Sequence edits in a minibinder against a barstar domain protein

Target, a barstar (barnase inhibitor) domain-containing protein from Propionibacteriales: MSQLDLLLAGELTPGVYRWPAAPPTVKAKAVVDQEGWHFVDLDTTTVVDKAGLLDAVAKNLGFPAYLGRSFDAFADLLAEVRDEHGVVLWWQGWAGLAELNPQATELALAEFATRAADREQGVLAVVVAGPGPVLDVPTWE

Starting binder, a minibinder of 69 residues: MSIVERIVRAVRTGRDNRQVYQDPSLVEELFQDLDGPQRRRMMRRLRRAKRAGASPEELAAIVREFGLR

Modelled complex:
């Protein structure tokens, strides 16, 4: 039983988690979908800066790209990320951005954590999937 | 159509408040008129009211409480 299984069962607090040994995205999505949660695939493999990160988030949440201009707008977008059972935001391809722009990565992680902590907005967990530099977030093994 | 009417229409016709963000001129006015916390608080109140079955007039009243016209 993985920590993803525990999260989906309500036995792990929603939040931002790092998972270096994460399974392939396709398998994670299948598990999340089977439990009735909503899966958001945030792939930042080609993203190198803040503007690209904000654009990728807006795109994957179904918002117009022009909203990806600031972290203030980022909070607005995250406030609208919700589903009846919960949302898993699967952040893959993050390592390059974290190395090239650690400040943008840290700000994004902080906004994710703030949104996840505000359960009135709905349940959101963020999984930072795959290997990469050290982040100040809890790690799943 | 007024800012109030545009927001109320978007909230009522969309599956969720994300519909408000599809109109760039409306979004620009929102970002000019309200700061981040105010915008998010307004959207939260609109979502709760809609879920509770609020009328268009009740939704408009919420929007006007934030000073929009």
């Amino acid at each position: 039983m993985s920590q993803l299984d525990l999260l989906l069962a309500g036995e792990l607090t929603p939040g931002v988690y790092r998972w270096p040994a994460a399974p392939p995205t396709v398998k994670a999505k299948a598990v999340v979908d089977q439990e009735g949660w909503h899966f958001v695939d945030l792939d930042t493999t080609t993203v190198v800066d803040k503007a690209g990160l904000l654009d990728a988030v807006a795109k994957n949440l179904g918002f117009p790209a022009y909203l990806g201009r600031s972290f203030d707008a980022f909070a607005d977008l995250l406030a609208e990320v919700r589903d009846e059972h919960g949302v898993v935001l699967w952040w893959q391809g993050w390592a390059g951005l974290a190395e090239l722009n650690p400040q943008a990565t840290e700000l994004a992680l902080a906004e994710f954590a703030t949104r996840a902590a505000d359960r009135e907005q709905g349940v959101l967990a963020v999984v930072v999937a795959g290997p990469g530099p050290v982040l100040d977030v809890p790690t799943w093994e | 159509m007024s800012i109030v009417e545009r927001i109320v229409r978007a909230v009522r016709t969309g599956r969720d408040n994300r519909q408000v963000y599809q109109d760039p001129s409306l979004v620009e006015e929102l970002f000019q008129d309200l700061d981040g916390p105010q915008r998010r608080r307004m959207m939260r109140r609109l979502r709760r009211a809609k879920r509770a079955g609020a009328s268009p007039e009740e939704l408009a009243a919420i929007v006007r409480e934030f000073g929009l016209r």

The site has a nonpolar patch, formed by target Phe63, Pro64, Tyr66 and Leu67, and an acidic stretch, formed by target Asp72, Asp76 and Glu80. Binder helices 2 and 3 cover the patch, while arginines on helix 4 face the acids. All structures and binding effects described here are computed, and none is measured. Each variant is compared with the reference, the best design up to that point.

The outcome of editing glutamate 28 to glutamine and arginine 40 to methionine is a predicted loss of binding. In the starting binder, Glu28 has no persistent contact, whereas Arg40 forms a salt bridge with target Asp76 and lies against target Ala75 and Ala79. The variant cannot be placed reliably on the target. Losing the arginine's charge is a plausible cause, though the two edits are not separated. Neither is kept.

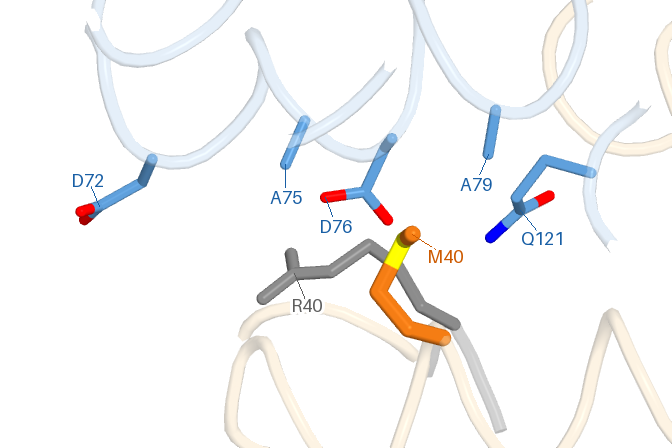
Arginine 40 to methionine near target Asp72, Ala75, Asp76 and Ala79, with the old side chain in gray, the new one in orange and target residues in blue. Throughout, dashed lines are the polar contacts of just the one model drawn; the description keeps to bonds found in a majority of the models.

After arginine 15 is changed to proline, the binder is predicted to bind more tightly. Neither side chain at this loop position holds a contact with the target, and binder Arg40 loses its contact with target Ala79, so the interface does not explain the gain. Proline restricts the backbone and may steady the loop leading into helix 2. This variant becomes the reference.

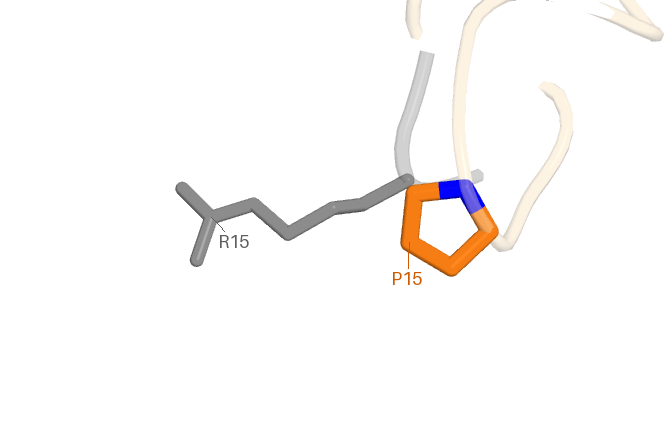
Arginine 15 to proline, with no target residue close enough to be drawn.

Methionine 43 to glycine gives a binder predicted to be looser than the reference. Met43, in helix 4, only grazes target Glu80. Glycine makes no contact, and binder Tyr21 also loses touch with that glutamate. Because glycine leaves a gap and favors helices poorly, the loss may reflect weaker support for neighboring interface residues. Met43 stays.

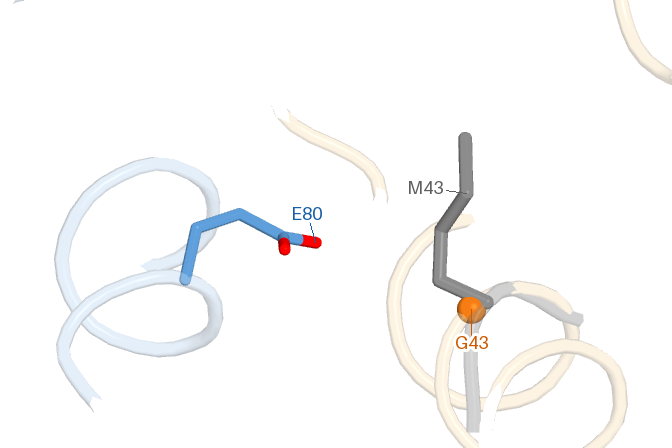
Methionine 43 to glycine beside target Glu80.

The variant with isoleucine 7 to leucine, threonine 13 to serine, arginine 41 to glutamate and lysine 50 to arginine is a stronger predicted binder than the reference. These positions, in helices 1 and 4, have no lasting target contact before or after. Elsewhere, binder Arg18 gives up a hydrogen bond to the backbone of target Glu80. The contacts do not account for the gain, and no single edit can be credited. All four are carried forward.

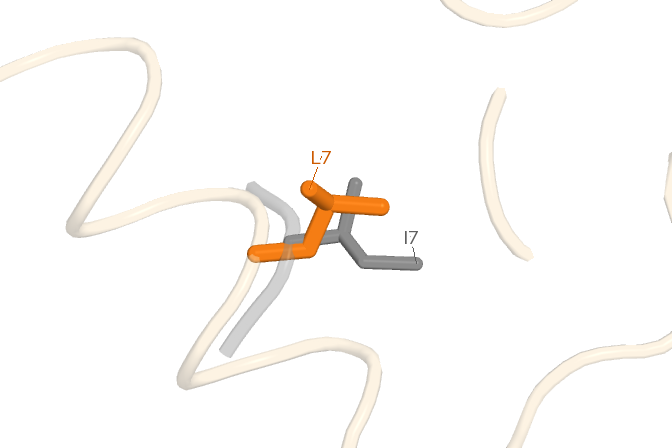
Isoleucine 7 to leucine, with no target residue within drawing range.

With arginine 18 to methionine and arginine 40 to isoleucine, the binder is expected to bind much less strongly. Met18, in helix 2, still rests against target Phe63 and adds contact with target Glu80, but it lacks the arginine's hydrogen bond to the backbone of target Leu61. Ile40 likewise retains close contact with target Ala75, Asp76 and Ala79 but cannot form the salt bridge. Binder Val27 also leaves target Tyr66. Together, the changes suggest that nonpolar bulk does not replace the polar bonds of these arginines. Both edits are dropped.

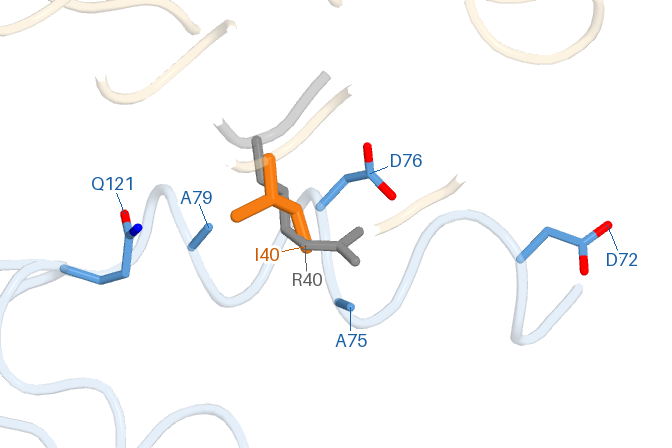
Arginine 40 to isoleucine near target Asp72, Ala75, Asp76 and Ala79.

Combining asparagine 17 to leucine, valine 27 to alanine, aspartate 33 to histidine and methionine 43 to leucine results in a large predicted loss of binding. In the reference, Val27 of helix 3 sits against target Tyr66, Asn17 and Met43 brush target Glu80, and Asp33 makes no regular contact. The variant has no dependable bound structure. Shortening Val27 could uncover part of the target's aromatic ring, but any of the edits may contribute. The reference is unchanged.

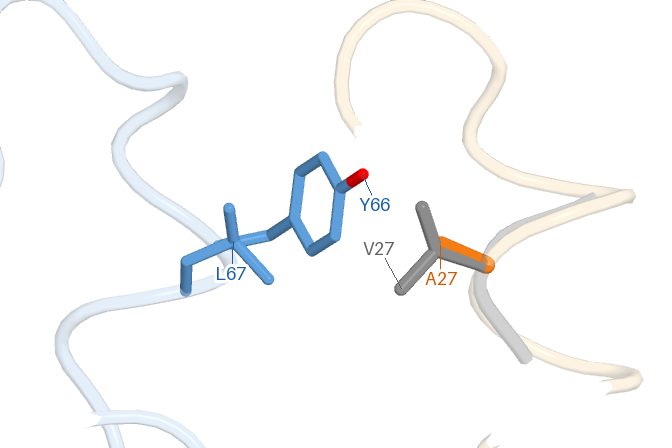
Valine 27 to alanine near target Tyr66 and Leu67.

After glutamine 19 to glutamate and valine 63 to alanine, the binder is predicted to bind more loosely. Neither position, in helices 2 and 5 respectively, engages the target in either design, so the contacts offer no explanation. Added negative charge facing an acidic target, or poorer packing within the binder, might be responsible. The pair is discarded.

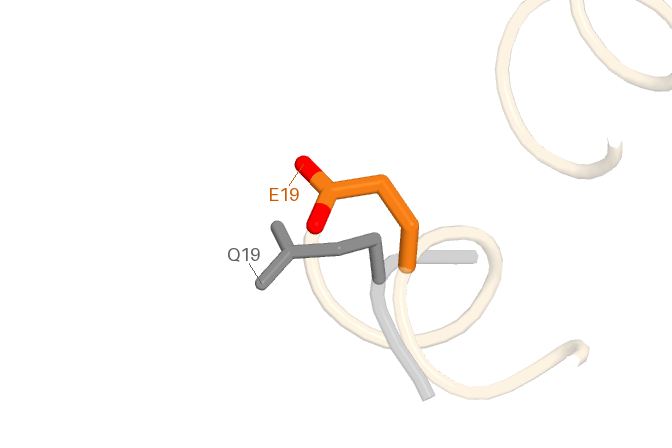
Glutamine 19 to glutamate, with no target residue near enough to appear.

Proline 24 to phenylalanine with arginine 39 to tyrosine is predicted to be far looser than the reference. Pro24, in helix 3, lies against target Tyr66. Arg39, in helix 4, forms salt bridges with target Asp72 and Asp76 and a hydrogen bond to the backbone of the former. The variant's placement is uncertain. Tyrosine cannot supply a positive charge, and phenylalanine may be too large for the proline's space, so either edit could do harm. Neither is retained.

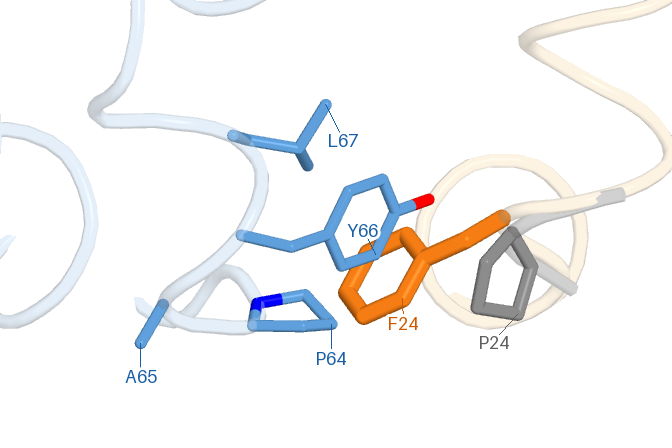
Proline 24 to phenylalanine, laid onto the earlier design's pose, near target Pro64, Ala65, Tyr66 and Leu67.

The arginine 44 to glutamine variant, set against the reference, is an equivalent binder in the prediction. Both side chains only skim target Glu120 and Gln121. This edge position on helix 4 appears to depend little on its charge. The reference keeps Arg44.

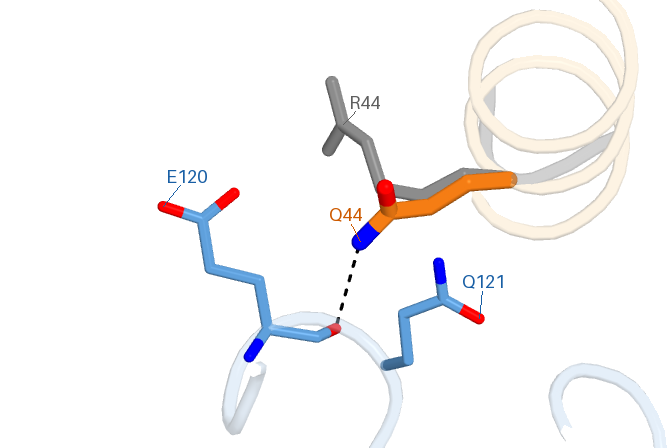
Arginine 44 to glutamine beside target Glu120 and Gln121.

With phenylalanine 31 to tyrosine and aspartate 33 to leucine, the binder is expected to bind more strongly than the reference. Phe31, in helix 3, touches target Asp72 and Ala73. Tyr31 keeps the alanine contact and adds a hydrogen bond to target Asp76, while position 33 stays clear of the target. Binder Glu28 gains a salt bridge with target Arg69, and binder Arg40 gains a salt bridge and a backbone hydrogen bond with target Asp72, although binder Gln22 comes off target Pro64. A ring with a hydroxyl plausibly suits this boundary between nonpolar and acidic surface, but its effect is not isolated from that of Leu33. Both edits enter the reference.

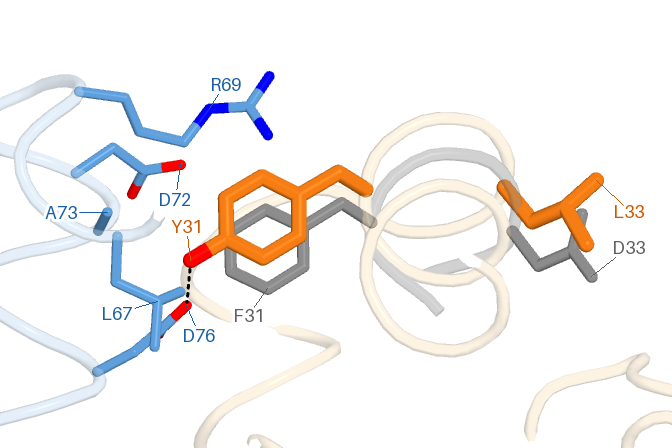
Phenylalanine 31 to tyrosine and aspartate 33 to leucine, with target Arg69, Asp72, Ala73 and Asp76.

The outcome of asparagine 17 to glutamate, tyrosine 21 to phenylalanine, glutamate 28 to phenylalanine and leucine 34 to isoleucine is a large computed loss of binding. In the reference, Tyr21 of helix 2 nestles against target Phe63, Leu67 and Glu80, and Glu28 pairs with target Arg69. Loop residue Leu34 lies off the interface. No trustworthy complex emerges for the variant. The edits remove the charge needed for that pairing and put an acid at position 17, near target Glu80, either of which could be costly. None is adopted.

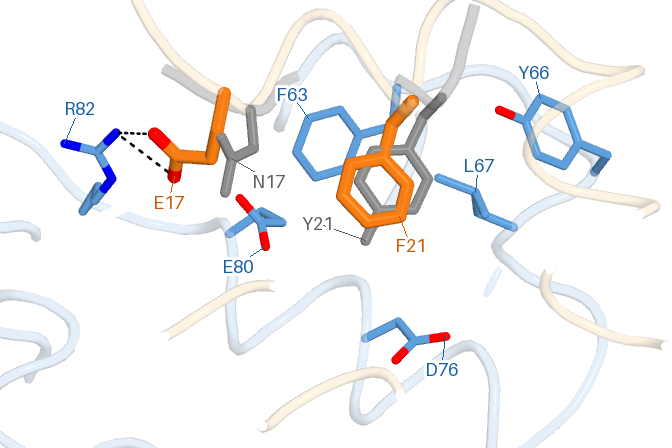
Tyrosine 21 to phenylalanine and asparagine 17 to glutamate, with target Phe63, Tyr66, Leu67 and Glu80.

After glutamine 19 to glutamate, tyrosine 31 to phenylalanine, glutamine 32 to alanine and valine 63 to alanine, the binder is expected to bind more loosely. Only position 31 contacts the target. Phe31 touches target Asp72, Ala73 and Asp76 but cannot form the tyrosine's hydrogen bond. Binder Glu28 loses its salt bridge and Arg40 its backbone hydrogen bond, while contacts with target Pro64 and Ala79 return. This fits a useful role for the hydroxyl, but the edits at 19 and 63 already lower predicted binding as a pair. The variant is set aside.

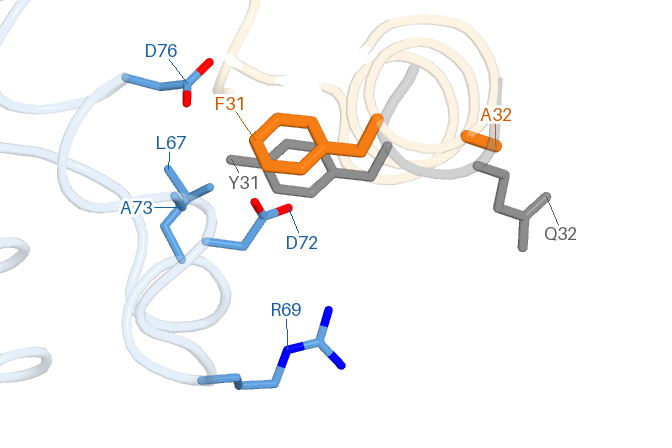
Tyrosine 31 to phenylalanine and glutamine 32 to alanine, with target Arg69, Asp72, Ala73 and Asp76.

Glutamate 28 to arginine is predicted to be far looser than the reference. The salt bridge with target Arg69 disappears, and the new arginine finds no partner. Binder Arg40 and Arg47 also lose hydrogen bonds, to the backbone of target Asp72 and to target Gln121 respectively. As a single edit, this ties the loss to position 28, probably because charge reversal removes an attraction and may introduce repulsion. Glu28 stays.

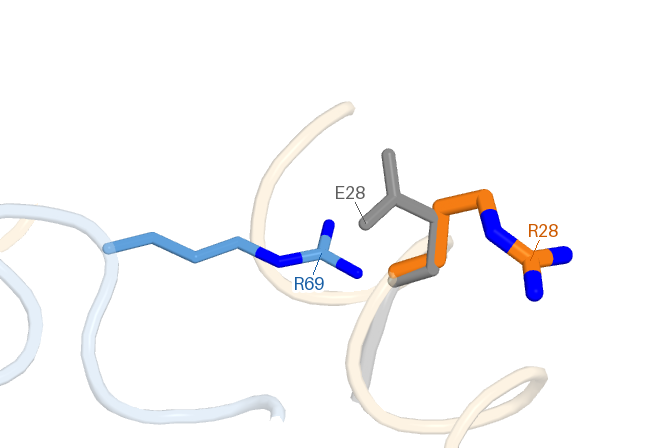
Glutamate 28 to arginine beside target Arg69.

The variant with asparagine 17 to lysine, tyrosine 21 to histidine, proline 24 to leucine and arginine 40 to isoleucine is a much weaker predicted binder. Its position on the target is unresolved. In the reference, Asn17 is marginal to the interface, Tyr21 and Pro24 cover the nonpolar patch, and Arg40 bridges target Asp72 and Asp76. Altering both parts of the interface at once may explain the loss, but the individual costs are unknown. The reference stands.

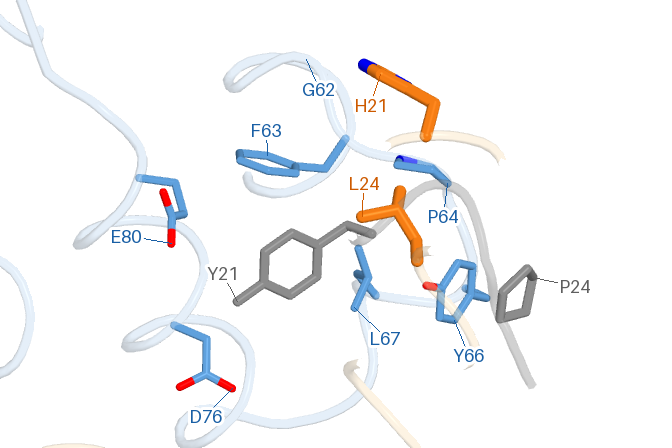
Tyrosine 21 to histidine and proline 24 to leucine, laid onto the earlier design's pose, with target Phe63, Tyr66, Leu67 and Glu80.

With tyrosine 31 to leucine and arginine 47 to asparagine, the binder is expected to bind much less strongly. Leu31 scarcely reaches target Asp72 and Asp76 and makes no hydrogen bond. Arg47, in helix 4, forms a salt bridge with target Glu80 and a hydrogen bond with target Gln121, and the shorter Asn47 makes neither. Binder Val27, Glu28 and Arg39 also lose contacts. Relief from the like charge of target Arg82, and new hydrogen bonds from binder Asn17 and Tyr21 to target Glu80, apparently do not compensate. Neither edit is kept.

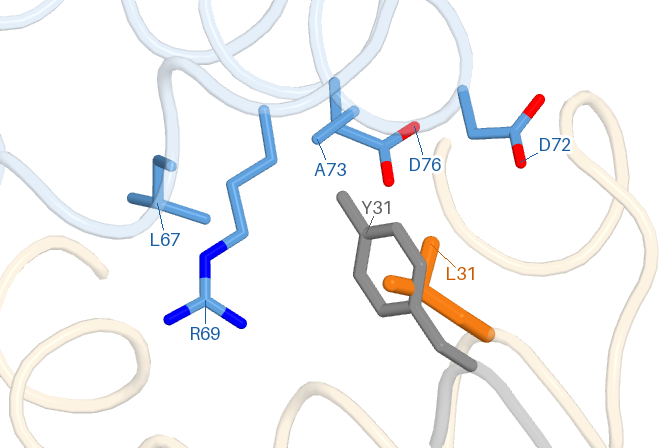
Tyrosine 31 to leucine near target Arg69, Asp72, Ala73 and Asp76.

Tyrosine 21 to phenylalanine with glutamate 28 to glutamine results in a large predicted loss of binding. Phe21 preserves the tyrosine's contacts, including the hydrogen bond from its backbone to target Tyr66, and adds contact with target Asp76. Gln28 loses the salt bridge with target Arg69, and binder Arg47 loses its bond to target Gln121. The contacts point more toward position 28, in line with the charge reversal there, but a role for the Tyr21 hydroxyl is not excluded. Both edits are dropped.

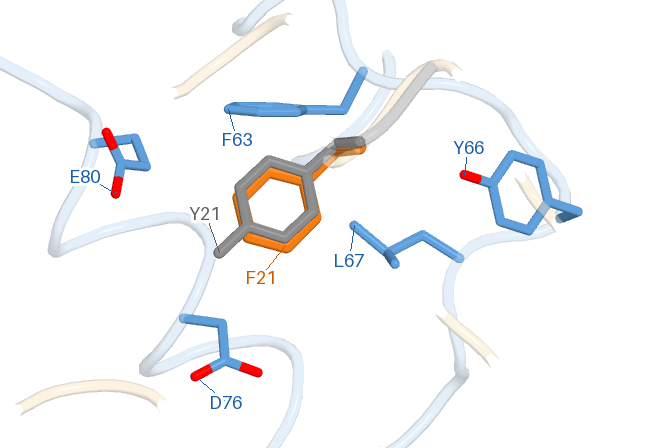
Tyrosine 21 to phenylalanine among target Phe63, Tyr66, Leu67, Asp76 and Glu80.

After proline 15 to arginine, asparagine 17 to arginine, glutamine 22 to arginine and arginine 50 to histidine, the binder is predicted to bind far more loosely. Arg17 gains a salt bridge and a backbone hydrogen bond with target Glu80, but it also presses against the like-charged target Arg82. Arg22 only brushes target Gly62 and Pro64, and positions 15 and 50 remain out of contact. The salt bridge from binder Glu28 to target Arg69 is lost. That loss, the new repulsion and the removal of the favorable proline may together outweigh the added bonds. The edits are not carried forward.

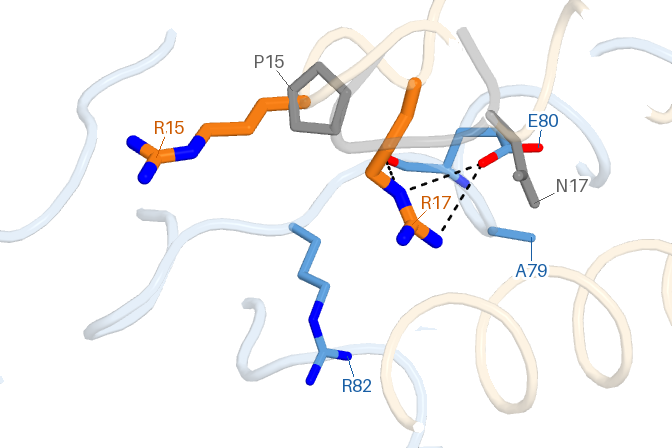
Asparagine 17 to arginine and proline 15 to arginine, with target Ala79, Glu80 and Arg82.

The best design overall is the reference established by the edits at positions 31 and 33. Relative to the start, it carries Leu7, Ser13, Pro15, Tyr31, Leu33, Glu41 and Arg50. It is predicted to bind far better than the starting binder, and its interface is modelled with confidence.

Final binder: MSIVERLVRAVRSGPDNRQVYQDPSLVEELYQLLDGPQRREMMRRLRRARRAGASPEELAAIVREFGLR

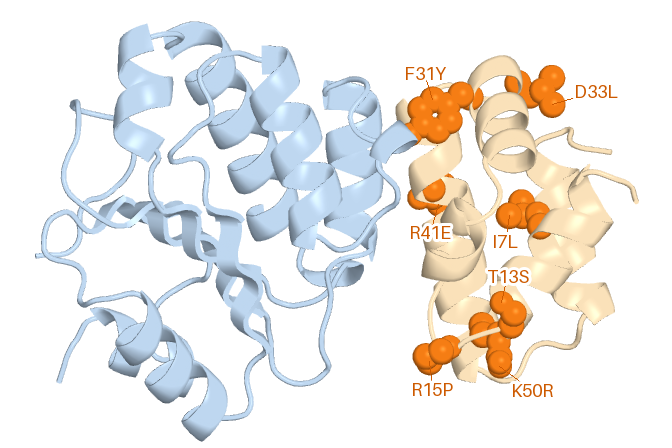
The whole final complex, with the target in pale blue, the binder in pale orange and the side chains that differ from the start as orange spheres.

For this target, the predictions favor a binder that covers the nonpolar patch and matches the charges around it. Binder Tyr21 supplies a ring against target Phe63 and Leu67, the compact Pro24 and Val27 flank target Tyr66, and Arg18 bonds to the backbone of target Leu61. Long, positive side chains at binder positions 39, 40 and 47 meet target Asp72, Asp76 and Glu80. Position 28 calls for an acid opposite target Arg69, and tyrosine at 31 offers both a ring for target Ala73 and a hydroxyl for target Asp76. Much of this support comes from combined edits, so the individual contributions remain inferred.

Away from the main contacts, the predictions favor proline at binder position 15 and tolerate glutamine at 44. They argue against glycine at 43, against reversing the charge at 28, and against combinations that neutralize it or replace the central arginines with uncharged residues. More positive charge is not automatically helpful, since target Arg69 and Arg82 border the acidic stretch.